# Substitutions in an antibody Fv directed at transcription factor Pcc1

The starting design is an antibody Fv modelled against Pcc1, a transcription factor from Methanomicrobiales.

Target sequence: MSSETSDVHEAVFRFMPDEPRLIYAAVLPELEDIGRSSASLSLDEDGCLTLSITGEDVPALRAALNTYLRLVMIAEEMQEVILP

Starting design: VH: QVQLVQSGGEVKKPGASVKVSCKASGYGFDILPISWVRQAPGQGLEWMGWIVILIGKTNYEQKFQGRVTMTTDTSTGTAYMELRSLTSDDTAVYYCARGLQPDGSPPIPGVLAVWGQGTTVTVSS VL: DIQLTQSPDSLAVSLGERATINCKSSQSLFHRIHKKNALAWYQQKPGQPPKLLIYWASTRASGVPDRFSGSGSGTDFTLTISSLQAEDVAVYYCQQALRYPLTFGGGTKVDIK

A model of the two together, with the target as the first chain:
Amino acid sequence: MSSETSDVHEAVFRFMPDEPRLIYAAVLPELEDIGRSSASLSLDEDGCLTLSITGEDVPALRAALNTYLRLVMIAEEMQEVILP
Amino acid sequence: QVQLVQSGGEVKKPGASVKVSCKASGYGFDILPISWVRQAPGQGLEWMGWIVILIGKTNYEQKFQGRVTMTTDTSTGTAYMELRSLTSDDTAVYYCARGLQPDGSPPIPGVLAVWGQGTTVTVSS
Amino acid sequence: DIQLTQSPDSLAVSLGERATINCKSSQSLFHRIHKKNALAWYQQKPGQPPKLLIYWASTRASGVPDRFSGSGSGTDFTLTISSLQAEDVAVYYCQQALRYPLTFGGGTKVDIK
């Protein structure tokens, strides 16, 4: 019966920023469980970042996407301030 | 291999400040959060906050907001924790610790796998 | 904030016998991405920093003897030492790693009976 766990809504973003270590360091510690959604971030040796996001339903997923993609954008803006 | 080496113990008077250093080295030392955790004599462990060495980003536990400042020196790989307006309740061992980096898996920043040796701070009149 | 309650506060166990330590969380520690519970166990001996024993509730950290095992899910967790050795005399802490602030249980002192 129960299929609520099989209805997990997911999004995965793979991207190659100019300064992957800075983005990773800025975003990773902000990936807290925010109620009805979860996220994770990984960085591979090629400099590719993978951001994985889940939500209980579409509204939860949409809210999480807006939150975490905004964190990535803020981190990208910080690259210009942090780099000498 | 990640290592965390802390500054030596200190004796302080009430109202003073203390600044403890934590020199990090090894893989990932600057991009994963370094947490500060304290332990009063005979008591449990209390998380104070974290800092990311590479970018200086911080997160402070609410209890310490306004009294704690965490900073970094990226050229030496060192994190600092300064606690101001000390009272006898701040007598404790202060540890820095870094999150777990499992082989072949994403890091788990909140699981504290690598610990510094601890810095004893004694606050007495 | 997520509170952790450990029991018992202390216990004495004969050498070679089983020691069982419980940790109860005020909220579920289940992580939806990793499909695991974000609970860790630490061992601390006098004058030393804590040492990580178990993470994800049941995964042993590298170099930890297999007599240490973790179990449980959601809000109820257990650390088991299957055959207590003299070197296992220590204080044991549980810790949740699901969200900040990181929080620890109050500790359980294990002694030899």

Numbering is sequential along each chain rather than following an antibody scheme. Binder residues are marked VH or VL, and all others belong to the target. All structures and binding changes come from computation, and none is measured in the laboratory.

VH lies along a target helix. In CDR-H1, VH D30 forms a salt bridge with R21, VH I31 rests against R21, Y24 and A25, and VH P33 meets P29. In CDR-H2, VH W50, V52, L54 and I55 cover the helix between R21 and P29, while VH K57 pairs with E30. VL holds the neighbouring loops and strands: VL R32 pairs with E56, VL R99 pairs with D33, and VL I33 lies across the strands.

Each design is built from the best so far, the incumbent, and compared with it.

## 1. VH I31N

VH I31N lowers predicted binding relative to the incumbent. The CDR-H1 isoleucine lies against R21, Y24 and A25, whereas the asparagine design cannot be placed reliably. A polar amide is probably a poor substitute for hydrocarbon on this patch of helix.

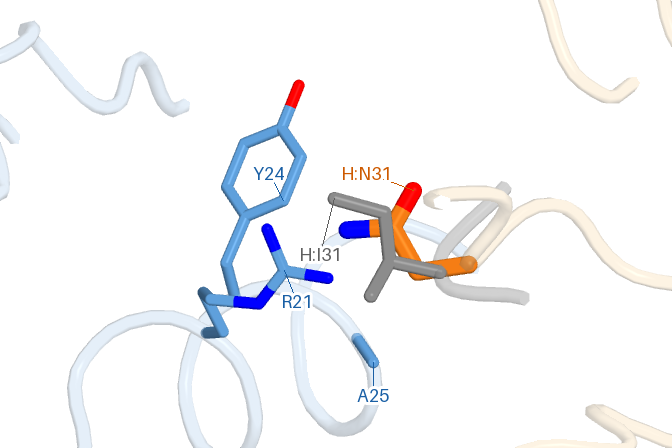
VH I31N beside R21, Y24 and A25, with the old side chain gray, the new one orange and target residues blue. Throughout, dashed lines are the polar contacts of just the one model drawn; only those that persist from model to model count as bonds in the text.

## 2. VH P33N and VH I55Y

The binder is altered by VH P33N and VH I55Y, and its modelled grip loosens greatly. The proline contacts P29 and the isoleucine contacts A25 and A26, but the new complex is too uncertain to interpret. Added polarity or added bulk could disturb these nonpolar contacts, and the two effects cannot be separated.

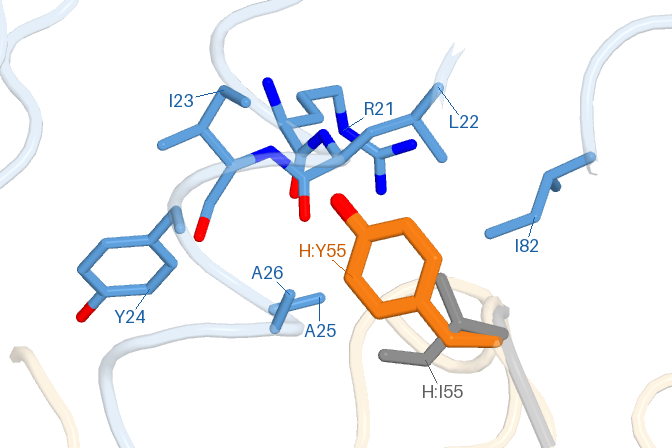
VH I55Y laid onto the earlier pose, near L22, A25 and A26.

## 3. VH L54N and VL F30Y

With VH L54N and VL F30Y in place, predicted binding is much weaker. The CDR-H2 leucine rests on R21 and L22, while the CDR-L1 phenylalanine only grazes D33. No dependable arrangement emerges for the new design. Lost hydrophobic contact on the helix is a plausible cause, although neither substitution is tested alone.

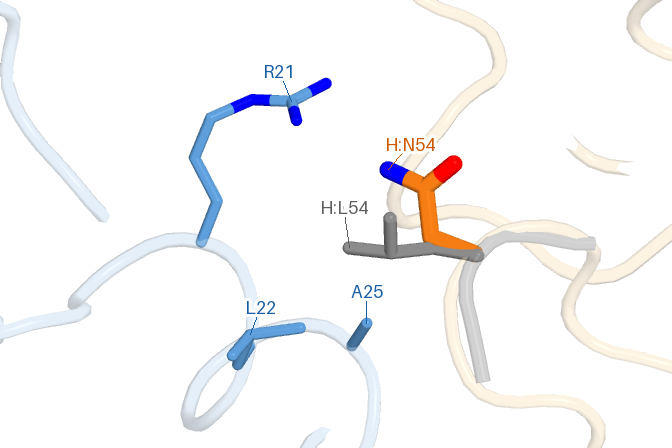
VH L54N laid onto the earlier pose, near R21, L22 and A25.

## 4. VH I55L and VH P109G

The design carrying VH I55L and VH P109G has higher computed affinity and becomes the incumbent. Leucine keeps the contacts with A25 and A26, while glycine in CDR-H3 gives up most of the proline's contact with L28. Elsewhere, VH L54 leaves R21, but hydrogen bonds appear from the VH P102 backbone to Y24, from VL H31 to the A39 backbone, and from VL H34 to S40. The Fv may be settling more favorably across both surfaces, though neither substitution can be credited individually.

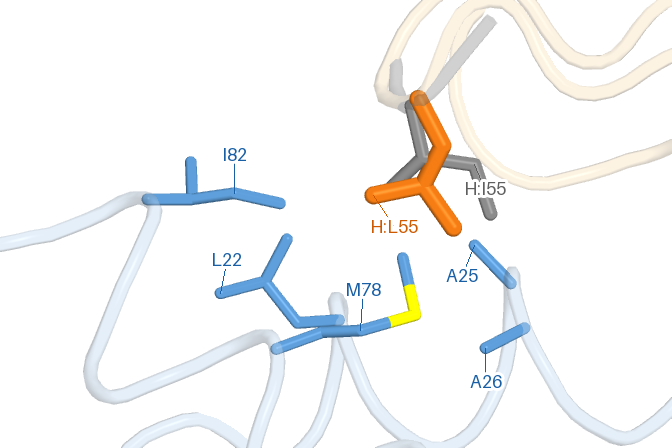
VH I55L with L22, A25, A26, M78 and I82.

## 5. VH W50I

VH W50I sends predicted binding sharply down. The CDR-H2 tryptophan lies against P29, and with isoleucine the complex has no well-defined geometry. A side chain that branches close to the backbone may fit this position badly.

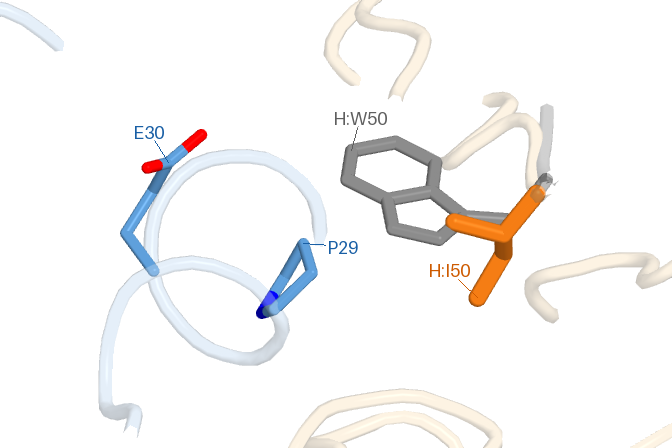
VH W50I laid onto the earlier pose, near P29 and E30.

## 6. VL I33V

VL I33V tightens the modelled grip, and this design becomes the incumbent. The shorter CDR-L1 side chain still covers S38, A39, S40, S52 and I53, although it loses T54 in this model. VL H31 gains contact with S38, and VL R32 reaches S37 and hydrogen-bonds to the G35 backbone. Removing one carbon may let the loop sit closer to strands lined with small residues.

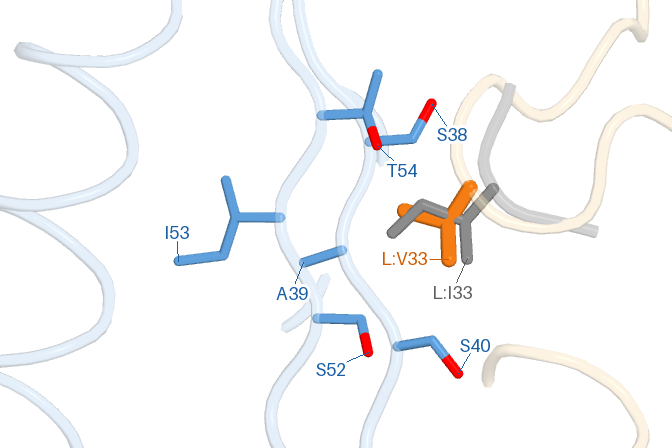
VL I33V with S38, A39, S40, S52, I53 and T54.

## 7. VL H31Y

With VL H31Y, binding is predicted to be weaker than for the incumbent. Tyrosine retains the histidine's hydrogen bond to the A39 backbone but lies against D33 instead of S38. The VL V33 backbone gains a bond to S38, while nonpolar contacts from VL R32 to S37, VH V52 to A25 and VH K57 to E30 disappear. The larger ring appears to unsettle both chains.

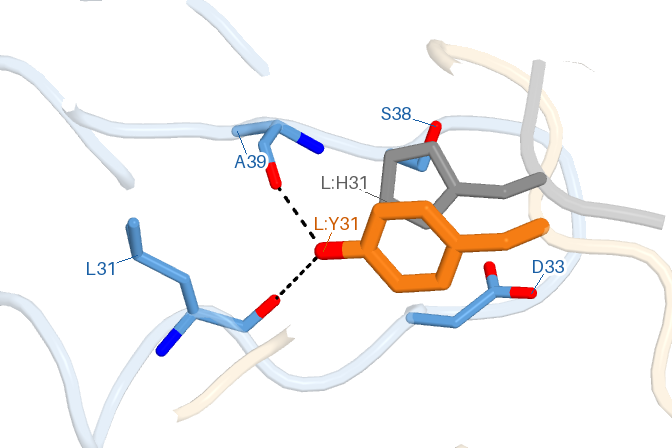
VL H31Y with L31, D33, S38 and A39.

## 8. VH L54W and VH I108R

Computed affinity falls steeply for the design with VH L54W and VH I108R. The original side chains touch L22 and L31, respectively, and the new design has no trustworthy placement. A bulky ring or a charge could each spoil a leucine contact, so the cause remains open.

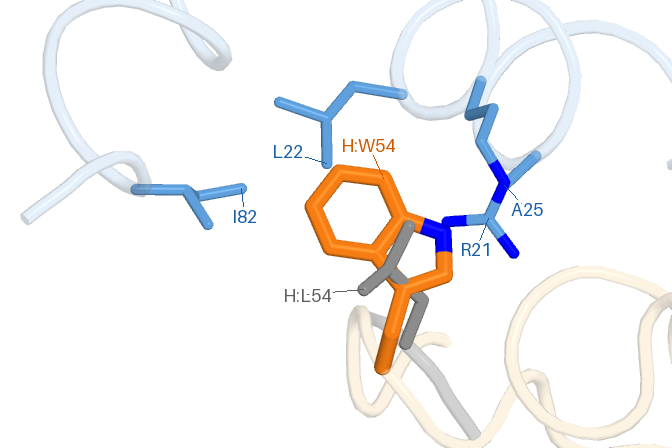
VH L54W laid onto the earlier pose, near R21, L22, A25 and I82.

## 9. VH T58S

VH T58S leaves predicted binding about level and is not kept. Neither side chain at this CDR-H2 position contacts the target consistently, which fits the tolerance of a conservative change. VH P33 gains contact with L28 without evident benefit.

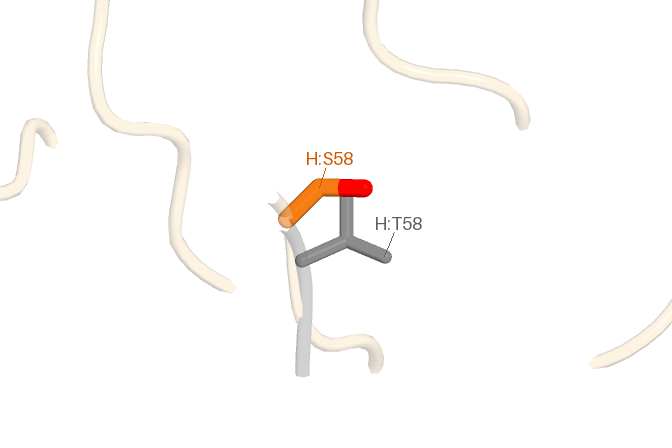
VH T58S, with no target residue close enough to be drawn.

## 10. VL H31L

The binder is altered by VL H31L, and its modelled grip is greatly loosened. Like tyrosine, leucine trades S38 for D33, but it also forfeits the hydrogen bond to A39. VL R32 loses its contact with S37 and its backbone bond to S38, and VH V52 leaves A25, although the VL V33 backbone gains a bond to S38. The missing polar group may explain why leucine fares worse than tyrosine.

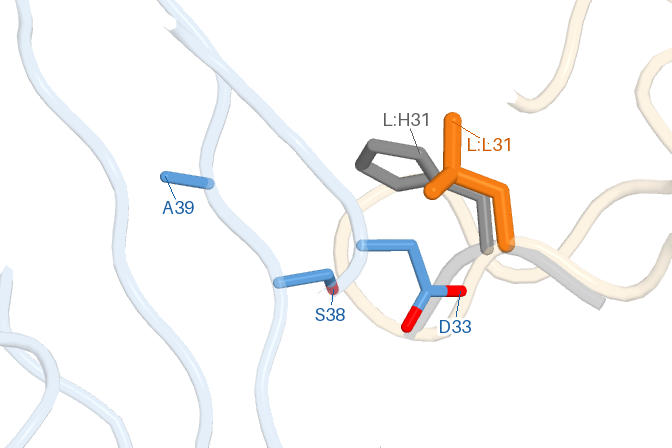
VL H31L with D33, S38 and A39.

## 11. VL R99S

With VL R99S in place, predicted binding is weaker. The CDR-L3 arginine forms a salt bridge with D33 and hydrogen-bonds to its backbone, whereas serine only brushes E32 and G35. CDR-L1 picks up contacts with E4, D7 and S37, but VL H31 releases S38 and A39, and VH V52 leaves A25. The long, positive side chain probably anchors VL on the acidic loop.

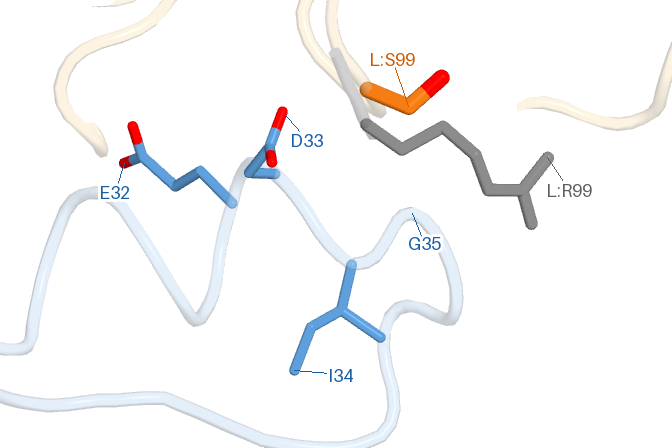
VL R99S with E32, D33, I34 and G35.

## 12. VH D30T

The VH D30T design has much lower computed affinity. Aspartate pairs with R21, and the threonine design cannot be positioned with confidence. A neutral side chain cannot form that salt bridge, which likely secures CDR-H1 on the helix.

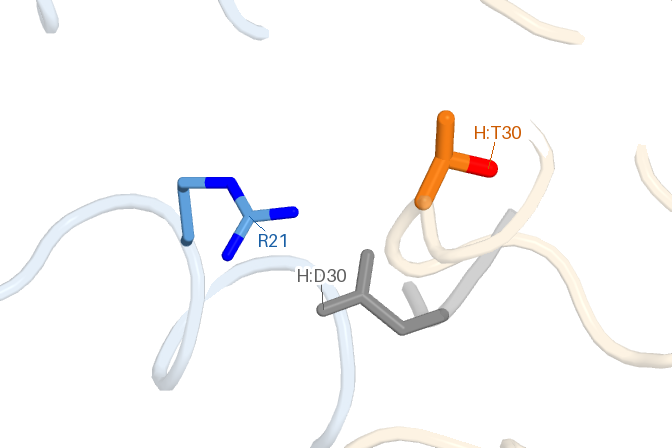
VH D30T laid onto the earlier pose, near R21.

## 13. VH W50L

VH W50L leaves predicted binding essentially flat, so tryptophan stays. Leucine makes only marginal contact with P29, but VH K57 now lies against A26 and P29, and VH P33 reaches L28. These neighbours may compensate for the missing ring. The contrast with isoleucine suggests that branching matters more here than size or aromaticity.

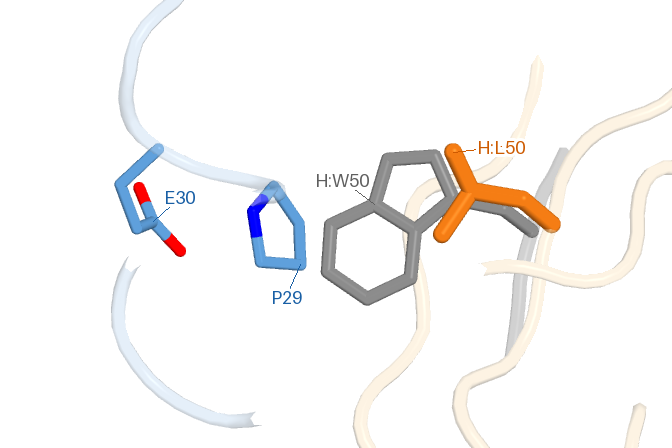
VH W50L with P29 and E30.

## 14. VH I31K

VH I31K loosens the modelled grip severely. The isoleucine's contacts with R21, Y24 and A25 give way to an unresolved binding mode. As with asparagine, a polar group replaces a hydrophobic one, and a positive charge beside R21 may add to the penalty.

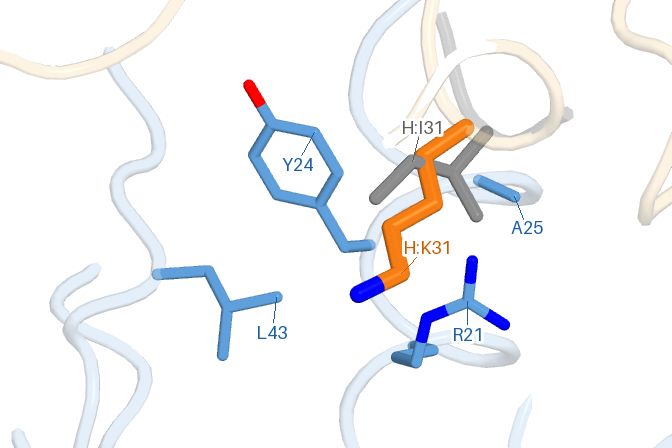
VH I31K laid onto the earlier pose, near R21, Y24, A25 and L43.

## 15. VH P102V

With VH P102V, binding is predicted to be far weaker. The CDR-H3 proline rests against Y24 and hydrogen-bonds to it through the backbone, while valine makes no lasting target contact. The Fv shifts, with VL F30 and VL R32 reaching E4 and D7, as VH V52 leaves A25 and VL H31 leaves S38 and A39. Proline's rigidity may hold the loop in the shape that meets Y24.

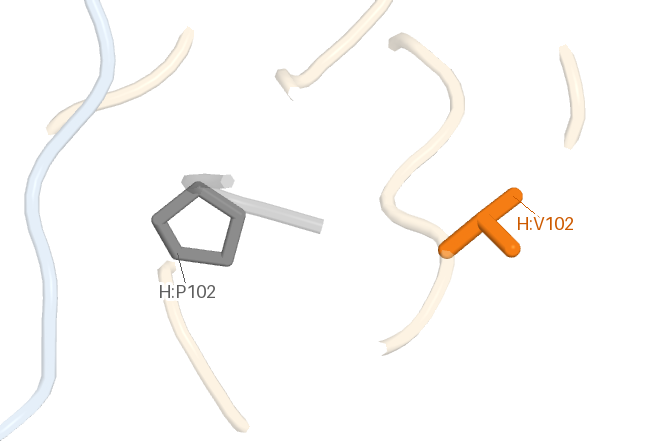
VH P102V, with the old binder laid onto the new pose and no target residue close enough to be drawn.

## 16. VH I34L

Computed affinity rises with VH I34L, and this design becomes the incumbent. Neither residue at this CDR-H1 position holds a steady target contact. On the other chain, VL R32 gains a hydrogen bond to the R36 backbone and loses nonpolar contact with E56. The effect is presumably indirect, and the contacts do not clearly explain it.

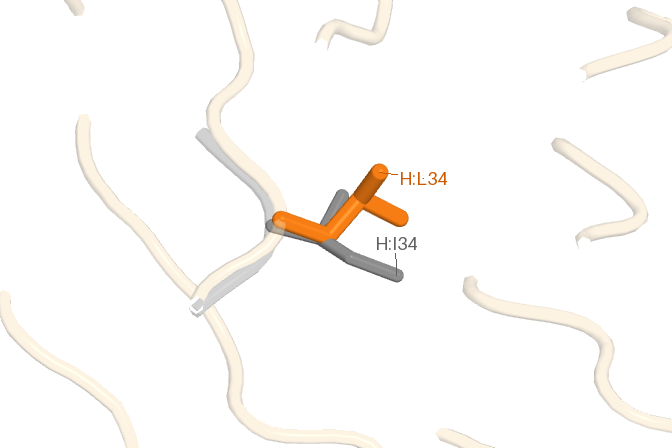
VH I34L, with no target residue close enough to be drawn.

## 17. VL F30V

VL F30V reduces predicted binding. Phenylalanine has only a glancing contact with D33, and valine has no consistent one. However, VL H31 loses contact with S38, and VL R32 with S37 and T54. The ring may therefore support CDR-L1 in a shape that presents its neighbours to the strands.

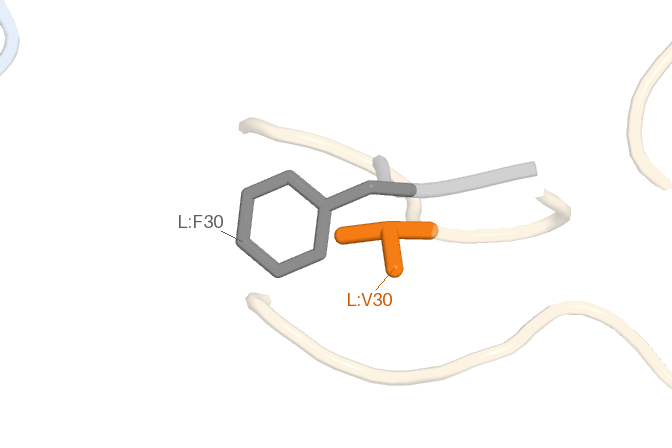
VL F30V, with no target residue close enough to be drawn.

## 18. VH V52Q and VL H31F

The binder is altered by VH V52Q and VL H31F, and its modelled grip slackens markedly. Glutamine keeps the valine's contact with A25 and adds a hydrogen bond to its backbone. Phenylalanine loses the histidine's bond to A39 and merely skims D33, S38 and A39. Backbone-directed bonds from VH K57 to A26 and VL R32 to G35 also disappear, as does the contact of VH I108 with L31. The result agrees with the other VL H31 substitutions, but the glutamine's share is unknown.

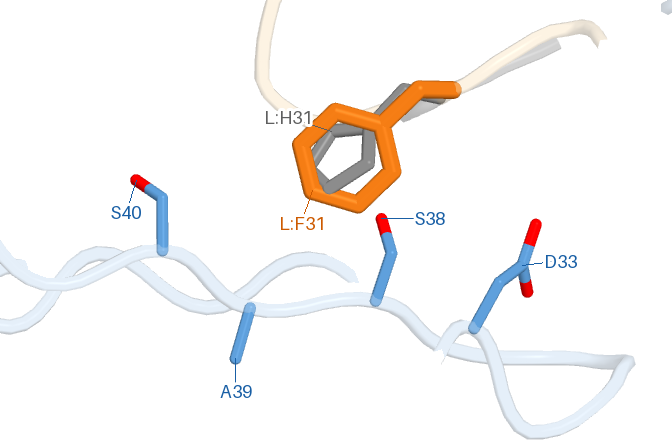
VL H31F with D33, S38, A39 and S40.

## Final design and what the target favors

The best design overall is design 16, which carries VH I34L, VH I55L, VH P109G and VL I33V. Its predicted binding is far better than that of the starting design, and its interface is modelled with moderate confidence.

Final design: VH: QVQLVQSGGEVKKPGASVKVSCKASGYGFDILPLSWVRQAPGQGLEWMGWIVILLGKTNYEQKFQGRVTMTTDTSTGTAYMELRSLTSDDTAVYYCARGLQPDGSPPIGGVLAVWGQGTTVTVSS VL: DIQLTQSPDSLAVSLGERATINCKSSQSLFHRVHKKNALAWYQQKPGQPPKLLIYWASTRASGVPDRFSGSGSGTDFTLTISSLQAEDVAVYYCQQALRYPLTFGGGTKVDIK

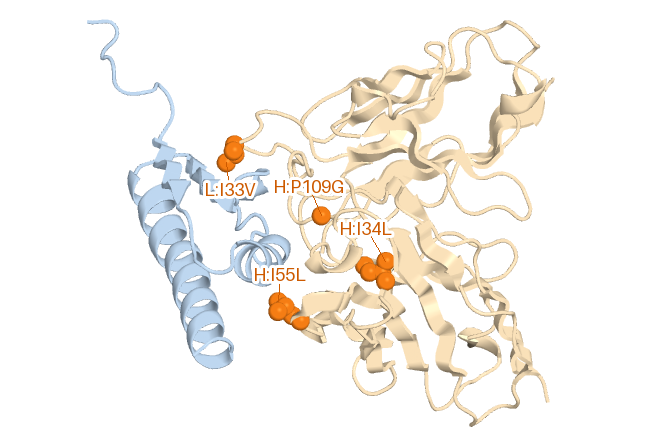
The whole final complex, with the target pale blue, the binder pale orange and the side chains that differ from the start shown as orange spheres.

Along the helix, the predictions favor a nonpolar surface flanked by complementary charges. Hydrophobic VH I31 and rigid VH P102 meet Y24, while VH V52 and VH L55 cover A25 and A26. Acidic VH D30 faces R21, and basic VH K57 faces E30, although the lysine is never varied. Beside P29, VH position 50 accepts tryptophan or leucine.

On the loops and strands, the predictions favor basic and hydrogen-bonding side chains around one small hydrophobe. VL R99 pairs with D33, and VL R32, also never varied, pairs with E56. VL H31 bonds to the A39 backbone, and VL V33 lies across the strands. Residues with little direct contact also count, with phenylalanine preferred at VL position 30 and leucine at VH position 34.

The changes to avoid, according to the predictions, are polar or positive side chains at VH position 31, isoleucine at VH position 50, loss of the charge at VH D30 or VL R99, loss of the ring at VH P102 or VL F30, and larger or nonpolar replacements for VL H31.